Biochemist: The target is the PEP-utilising enzyme mobile domain-containing protein from Actinomadura bangladeshensis: MLDSGLVWVQYRPVTRPVPEPAAGGGPLTGVPAAPGVAEGPVVCASDPGDPSWRPGSVLVIAGTGPEWVPLMAEAAAVVTTSGGSLCHAAIVARELGVPCVTGVADALARLRTGMRAGVDGGRGAVRVTGR

The starting minibinder is: MNERYRFYLRLYKKFKKRLKQAVKKIEHYIETGKGEEISIEDLEIALTFAEVVKFFEELLKAAEEA

A model of the two together, with the target as the first chain:
Amino acid sequence: MLDSGLVWVQYRPVTRPVPEPAAGGGPLTGVPAAPGVAEGPVVCASDPGDPSWRPGSVLVIAGTGPEWVPLMAEAAAVVTTSGGSLCHAAIVARELGVPCVTGVADALARLRTGMRAGVDGGRGAVRVTGR
Amino acid sequence: MNERYRFYLRLYKKFKKRLKQAVKKIEHYIETGKGEEISIEDLEIALTFAEVVKFFEELLKAAEEA
């Protein structure tokens, strides 16, 4: 047993390992790329055709490019794992008026589609607000 | 569908207008030497808007030819 108080002992009940997302920990932080505050359901998307996408979601992505602009325009907020204040996502988000935090390296490890998150683009902060 | 096309067209027009503005700022400095010198941010903004405009031009052209 290599378990020294790490984690979860709550079981692996019976079947396969169901993804058990960690409930929100402390806030995630990154670069304050575009101001504004918003909250919504999280969609962690690997491409712009992600079937989970709905307008009003918080878009969580690793990289950016112009193919994401339609989703960014519908998003409540945008969070990226890479990039700074002059990256594609930051520049586009400011132009669209969508709150944005970039450079949140652990965003895809800590956020999962199905959570809810609040984003404060002016402070560069993201926090999980519900599941 | 027509609603999606109109949505893309609105985005295209918005970013095209901003690209023109970004390019005019650069042109003004080059032509007159007045104002702030061109910064790295000015260049990144212009490049980013150009990439967005190009993407939508290709997307809209393909939709019109279909």

Structural biologist: All structures and outcomes here come from computation, not from experiment.

Biochemist: What does Phe15Met/Thr48Arg/Phe55Leu do to the binder?

Structural biologist: Predicted affinity falls sharply, so the start remains the running best. Originally, Phe15 on the first helix lies against target Val69, Val92, Glu95 and Leu96. On the second, Thr48 meets target His88 and Ile91, and Phe55 meets Pro66 and Glu67. The mutant cannot be placed reliably, so its contacts are unknown.

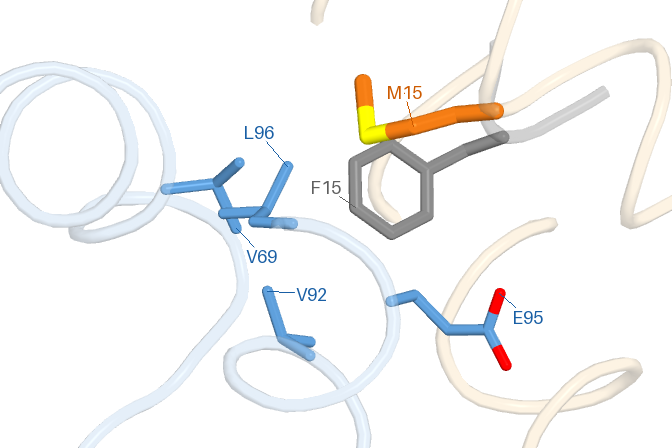
Phe15Met beside target Val69, Val92, Glu95 and Leu96, with the old side chain gray, the new orange and the target blue. In every panel, a dashed line is a polar contact in that particular model; a bond that most other predictions lack is treated as absent in the text.

Biochemist: How about Phe7Tyr/Lys14Asn/Phe56Tyr?

Structural biologist: The modelled interaction gets weaker. The tyrosines hydrogen-bond to the target backbone at Pro70 and Pro66, and Asn14 to target Glu95. However, position 7 loses target Ala73 and Glu74, 14 loses Leu96, and 56 loses Val69. The new bonds may not repay the lost packing.

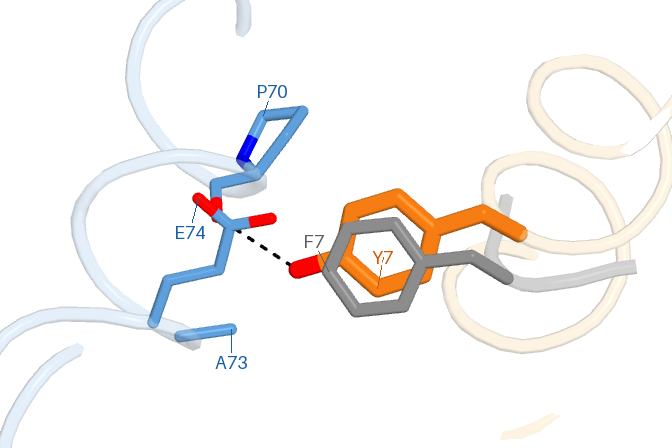
Phe7Tyr with target Pro70, Ala73 and Glu74.

Biochemist: And Lys34Glu/Glu37Lys/Glu65Ala?

Structural biologist: Predicted binding is essentially unchanged, and the start stays. These binder positions, two in the loop and one ending the second helix, have no lasting target contact before or after.

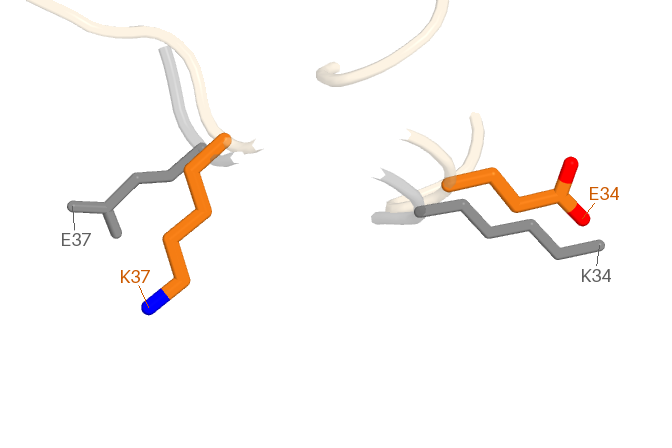
Lys34Glu and Glu37Lys, with no target residue near enough to draw.

Biochemist: What follows from Leu11Met/Arg18Gly/Glu41Ser/Phe55Arg?

Structural biologist: That is strongly disfavored by the calculation. Gly18 gives up arginine's salt bridge to target Glu95, and glycine tends to destabilize helices. Met11 only grazes target Ala73, where leucine packed, and Arg55 keeps target Pro66 but loses Glu67. Ser41 still meets target Leu86.

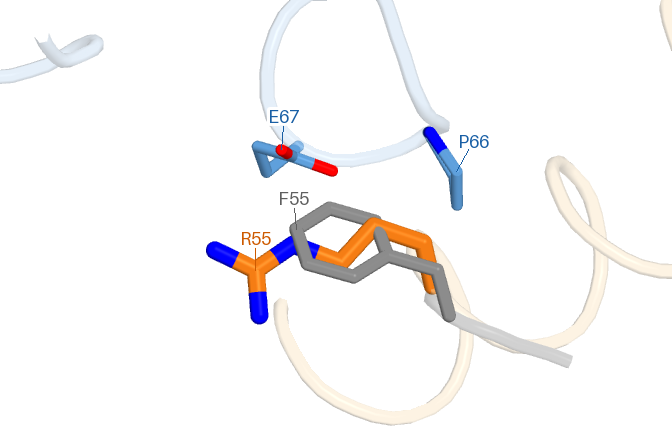
Phe55Arg beside target Pro66 and Glu67.

Biochemist: What about Tyr8Phe/Leu11Phe/Phe15Tyr/Glu41Leu?

Structural biologist: It is far less likely to bind, by the model. Phe11 gains target Val69 and Pro70, and Leu41 keeps Leu86, but Phe8 loosens from Pro70. Tyr15 hydrogen-bonds to target Glu95 while losing Val92 and Leu96, suggesting that a hydroxyl suits this greasy patch poorly.

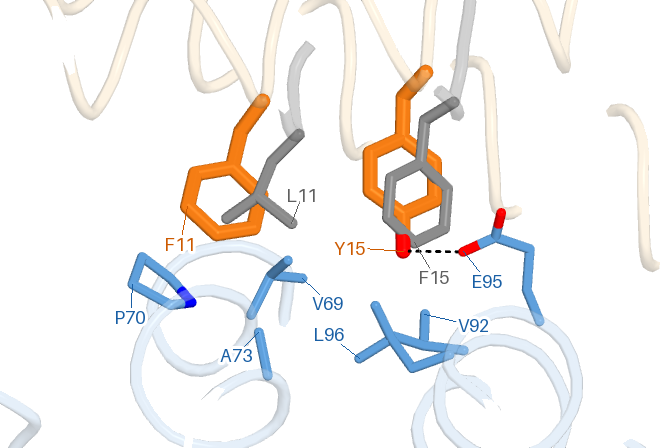
Phe15Tyr and Leu11Phe with target Val69, Pro70, Ala73, Val92, Glu95 and Leu96.

Biochemist: How does Phe7His/Ile45Thr/Glu51Gln/Phe56Leu fare?

Structural biologist: The calculation finds little difference, so the start stands. His7 trades target Ala73 and Glu74 for a hydrogen bond to the Pro70 backbone. Thr45 loosens from target Ile91, Leu56 leaves Val69 and only brushes Pro70, and position 51 remains marginal. Those lost contacts seem dispensable here.

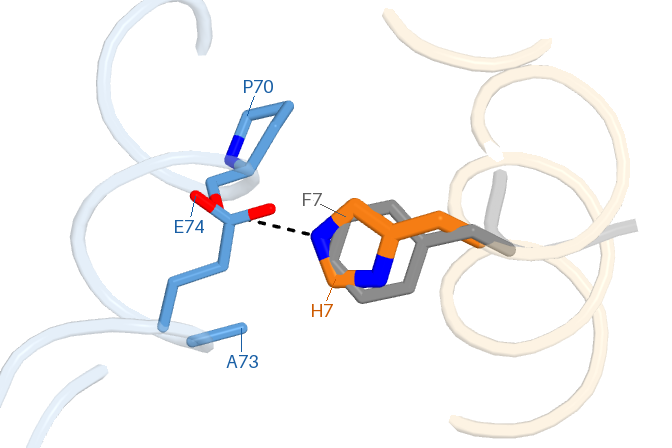
Phe7His near target Pro70, Ala73 and Glu74.

Biochemist: And Lys14Ile/Phe15Leu/Arg18Lys/Glu51Arg?

Structural biologist: The set is predicted to impair binding. Lys18 preserves the salt bridge to target Glu95, but Ile14 loses that residue, and Leu15 reaches only target Val69. Arg51 stays peripheral. Leucine may be too small to span the patch that phenylalanine covers.

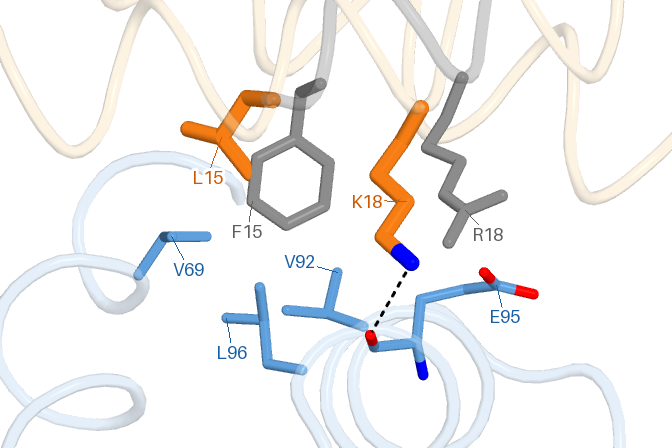
Phe15Leu and Arg18Lys with target Val69, Val92, Glu95 and Leu96.

Biochemist: What happens with Glu44Tyr/Phe49Trp/Phe55Ile?

Structural biologist: The modelled interaction gets much weaker. Tyr44 settles against target Leu86, Cys87 and Ile91, Trp49 adds Val92 to its Ile91 and Glu95 contacts, and Ile55 exchanges Glu67 for Pro70. Meanwhile, binder Phe7 and Leu11 lose packing, so the larger rings may displace the first helix.

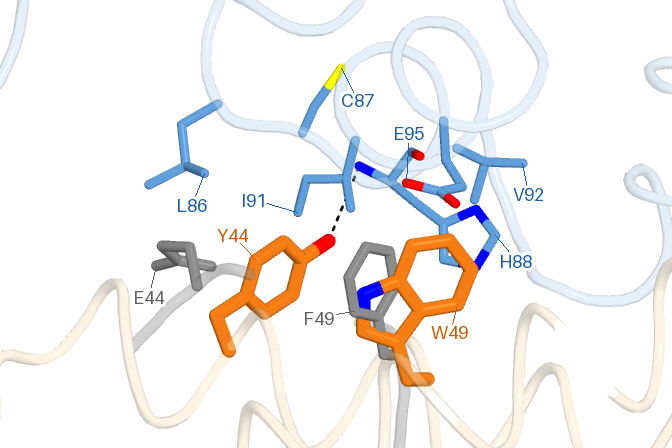
Glu44Tyr and Phe49Trp with target Leu86, Cys87, His88, Ile91, Val92 and Glu95.

Biochemist: What of Phe7Met/Arg18Asn/Thr48His/Val52Trp?

Structural biologist: Predicted affinity drops steeply, and no dependable bound arrangement emerges. Val52 originally sits against target Val69, where tryptophan might be too bulky, and Asn18 cannot form a salt bridge. Neither explanation is isolated.

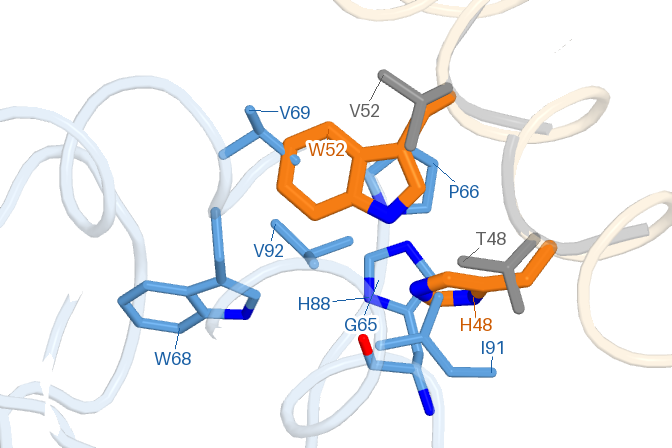
Val52Trp and Thr48His laid onto the earlier design's pose, near target Pro66, Trp68, Val69, His88, Ile91 and Val92.

Biochemist: How about Lys14His/Ile40Glu/Glu44Met?

Structural biologist: This mutant is favored by the calculation and becomes the running best. His14 gives up target Leu96 but adds a hydrogen bond to Glu95. Glu40 reaches target Leu86, which isoleucine did not, while position 44 stays marginal. Binder Glu41 also gains a salt bridge to target Arg94. The added polar pairings may help, though no single edit can claim the credit.

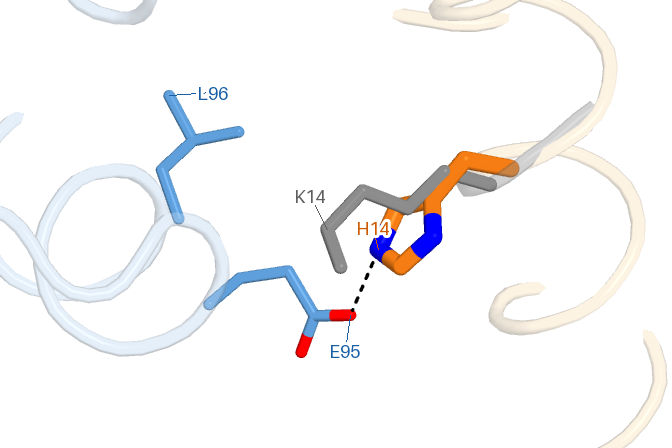
Lys14His beside target Glu95 and Leu96.

Biochemist: On that background, what does Phe7Leu/Tyr8His/Ile45Thr do?

Structural biologist: Predicted affinity holds about level, so the edits are not kept. Leu7 retains only target Glu74, His8 preserves the Pro70 contact, and Thr45 again slackens against Ile91. Binder positions 7 and 45 look forgiving.

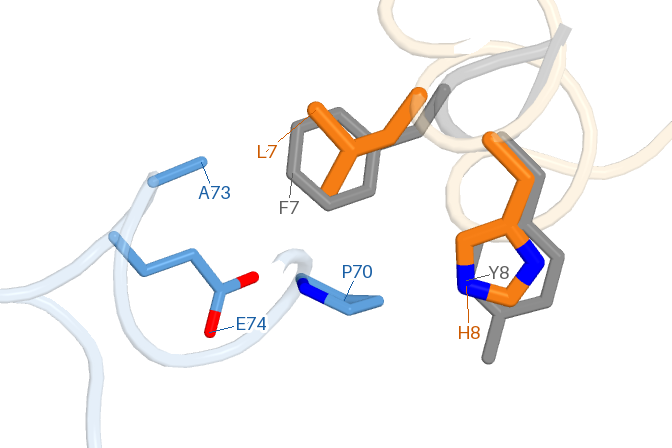
Phe7Leu and Tyr8His with target Pro70, Ala73 and Glu74.

Biochemist: And His14Asn/Arg18Tyr/Glu40Met?

Structural biologist: It is predicted to impair binding severely. Asn14 and Met40 lose touch with the target, and Tyr18 rests on target Glu95 without a charge to pair with it. Binder Glu41 also loses its bridge to target Arg94, leaving both neighboring charges less well partnered.

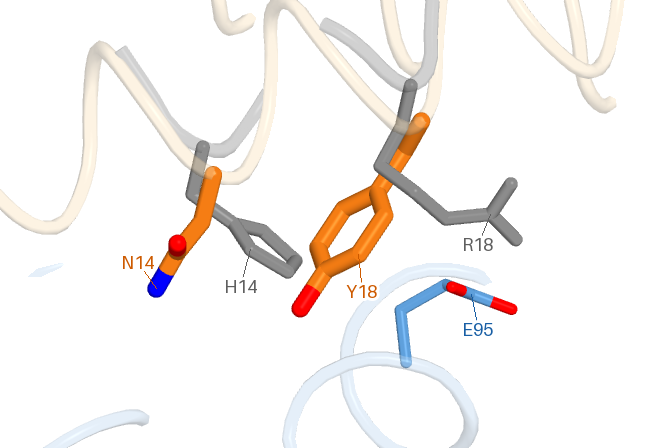
Arg18Tyr and His14Asn near target Glu95.

Biochemist: What about Glu41Val/Phe49Arg/Phe55His?

Structural biologist: Binding becomes much less likely, by the model. Arg49 forms a salt bridge with target Glu95 but abandons Ile91, Val41 cannot pair with target Arg94, and His55 keeps phenylalanine's partners. Binder His14 and Glu40 lose contacts too. A new charge pair apparently cannot offset all that.

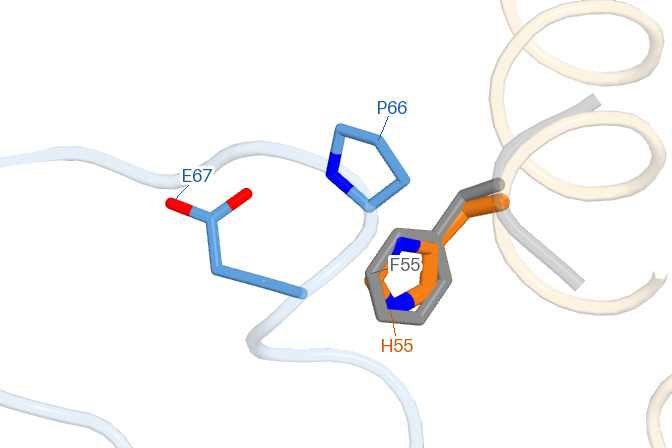
Phe55His beside target Pro66 and Glu67.

Biochemist: How does Phe7Ala/His14Phe/Arg18His come out?

Structural biologist: Predicted affinity falls. Ala7 no longer reaches the target, Phe14 trades its hydrogen bond to target Glu95 for packing on Leu96, and His18 offers Glu95 a hydrogen bond in place of a salt bridge. Binder Glu41's bridge disappears too. Weaker charge pairing may contribute.

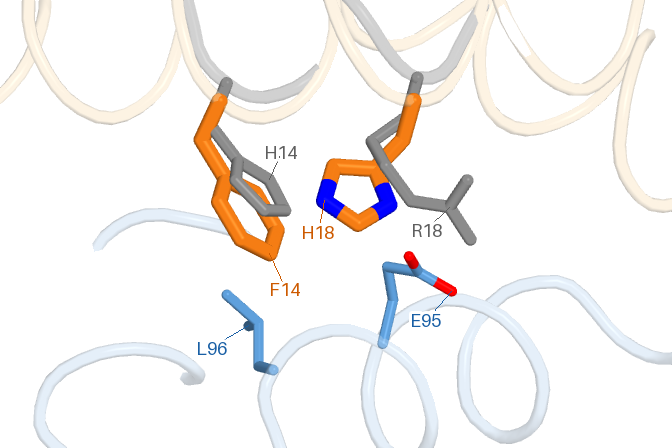
His14Phe and Arg18His with target Glu95 and Leu96.

Biochemist: And Tyr8Lys/Phe15Leu/Phe49Asp?

Structural biologist: The calculation heavily disfavors it and gives no trustworthy placement. Three aromatic rings vanish from the interface, and Asp49 would put a negative charge beside the target's nonpolar Ile91 and acidic Glu95, plausibly a poor match for both.

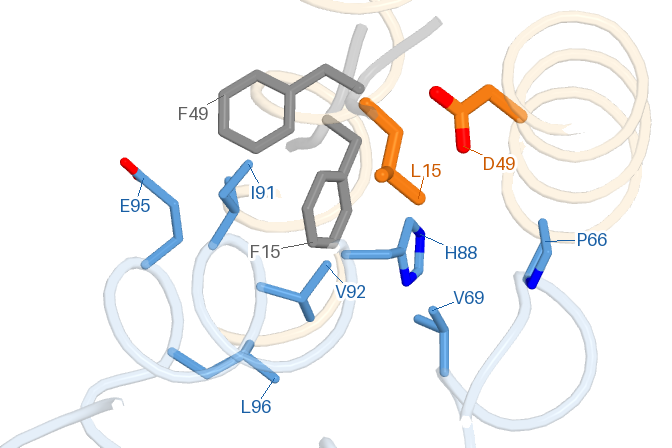
Phe15Leu and Phe49Asp with target Pro66, Val69, His88, Ile91, Val92, Glu95 and Leu96.

Biochemist: What does Glu40Asp/Glu41Asp/Glu51Leu give?

Structural biologist: A weaker modelled interaction. Asp40 loses target Leu86, while Asp41 keeps it but loses the bridge to target Arg94. Leu51 hardly engages. Aspartate has glutamate's charge but is one carbon shorter, so reach probably matters.

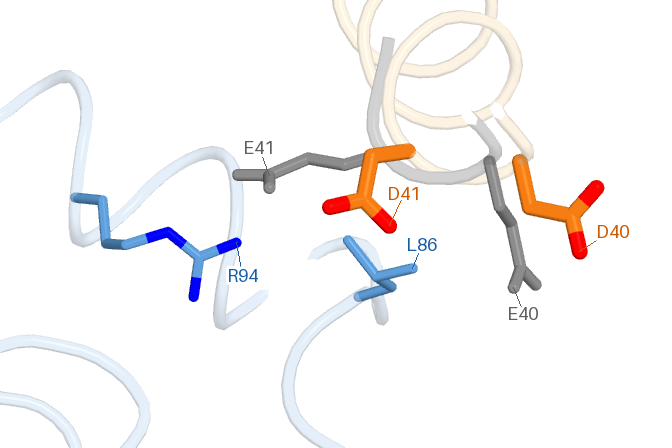
Glu41Asp and Glu40Asp near target Leu86 and Arg94.

Biochemist: What about Phe15Leu/Arg18Leu/Phe55Gly?

Structural biologist: Predicted affinity falls a long way. Leu15 again holds only target Val69, Leu18 merely skims Glu95, and Gly55 scarcely meets Pro66. Binder His14 also lets go of target Glu95, leaving that carboxylate without its polar partners.

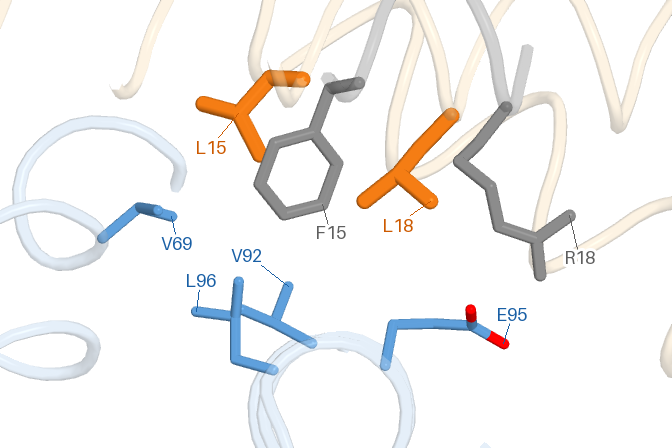
Phe15Leu and Arg18Leu with target Val69, Val92, Glu95 and Leu96.

Biochemist: And Gly35Pro/Ser39Thr/Thr48Ile/Leu59Ser?

Structural biologist: That is predicted to improve binding, making it the running best. Only position 48 touches the target, meeting His88 and Ile91 as before, but with a nonpolar side chain that may suit them better. Binder Val52 gains target Pro66, and Phe55 gains Pro70. The other edits could act indirectly, perhaps with Pro35 stiffening the loop.

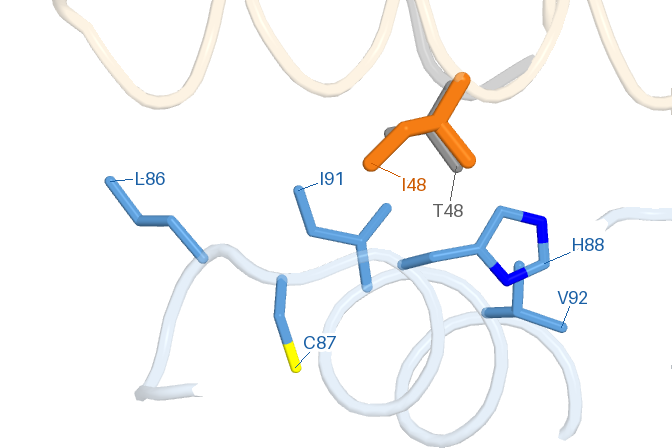
Thr48Ile among target Leu86, Cys87, His88, Ile91 and Val92.

Biochemist: Which design is best overall, and what does this target want?

Structural biologist: The best carries Lys14His/Ile40Glu/Glu44Met plus Gly35Pro/Ser39Thr/Thr48Ile/Leu59Ser. It is favored over the start, and its interface is confidently predicted: MNERYRFYLRLYKHFKKRLKQAVKKIEHYIETGKPEEITEEDLMIALIFAEVVKFFEESLKAAEEA

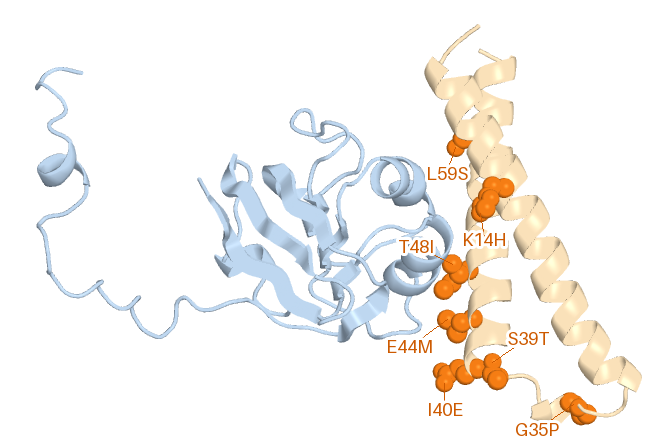
The final complex, with the target pale blue, the binder pale orange and side chains differing from the start as orange spheres.

The predictions favor a nonpolar center: binder Phe15 against target Val69 and Leu96, Phe49 and Ile48 against Ile91, and Phe55 and a compact Val52 against Pro66. Around it, they favor Arg18 and the hydrogen-bonding His14 facing target Glu95, and long acidic side chains at binder 40 and 41, lying on target Leu86 with Glu41 reaching Arg94. Binder positions 7, 8, 45 and 56 tolerate some substitutions.

Every mutant replacing binder Phe15, Arg18, Glu41, Phe49 or Phe55 fares worse in the model, although always alongside other edits. The predictions therefore argue against shrinking, enlarging or charging the central rings, and against shortening or neutralizing the salt-bridging side chains.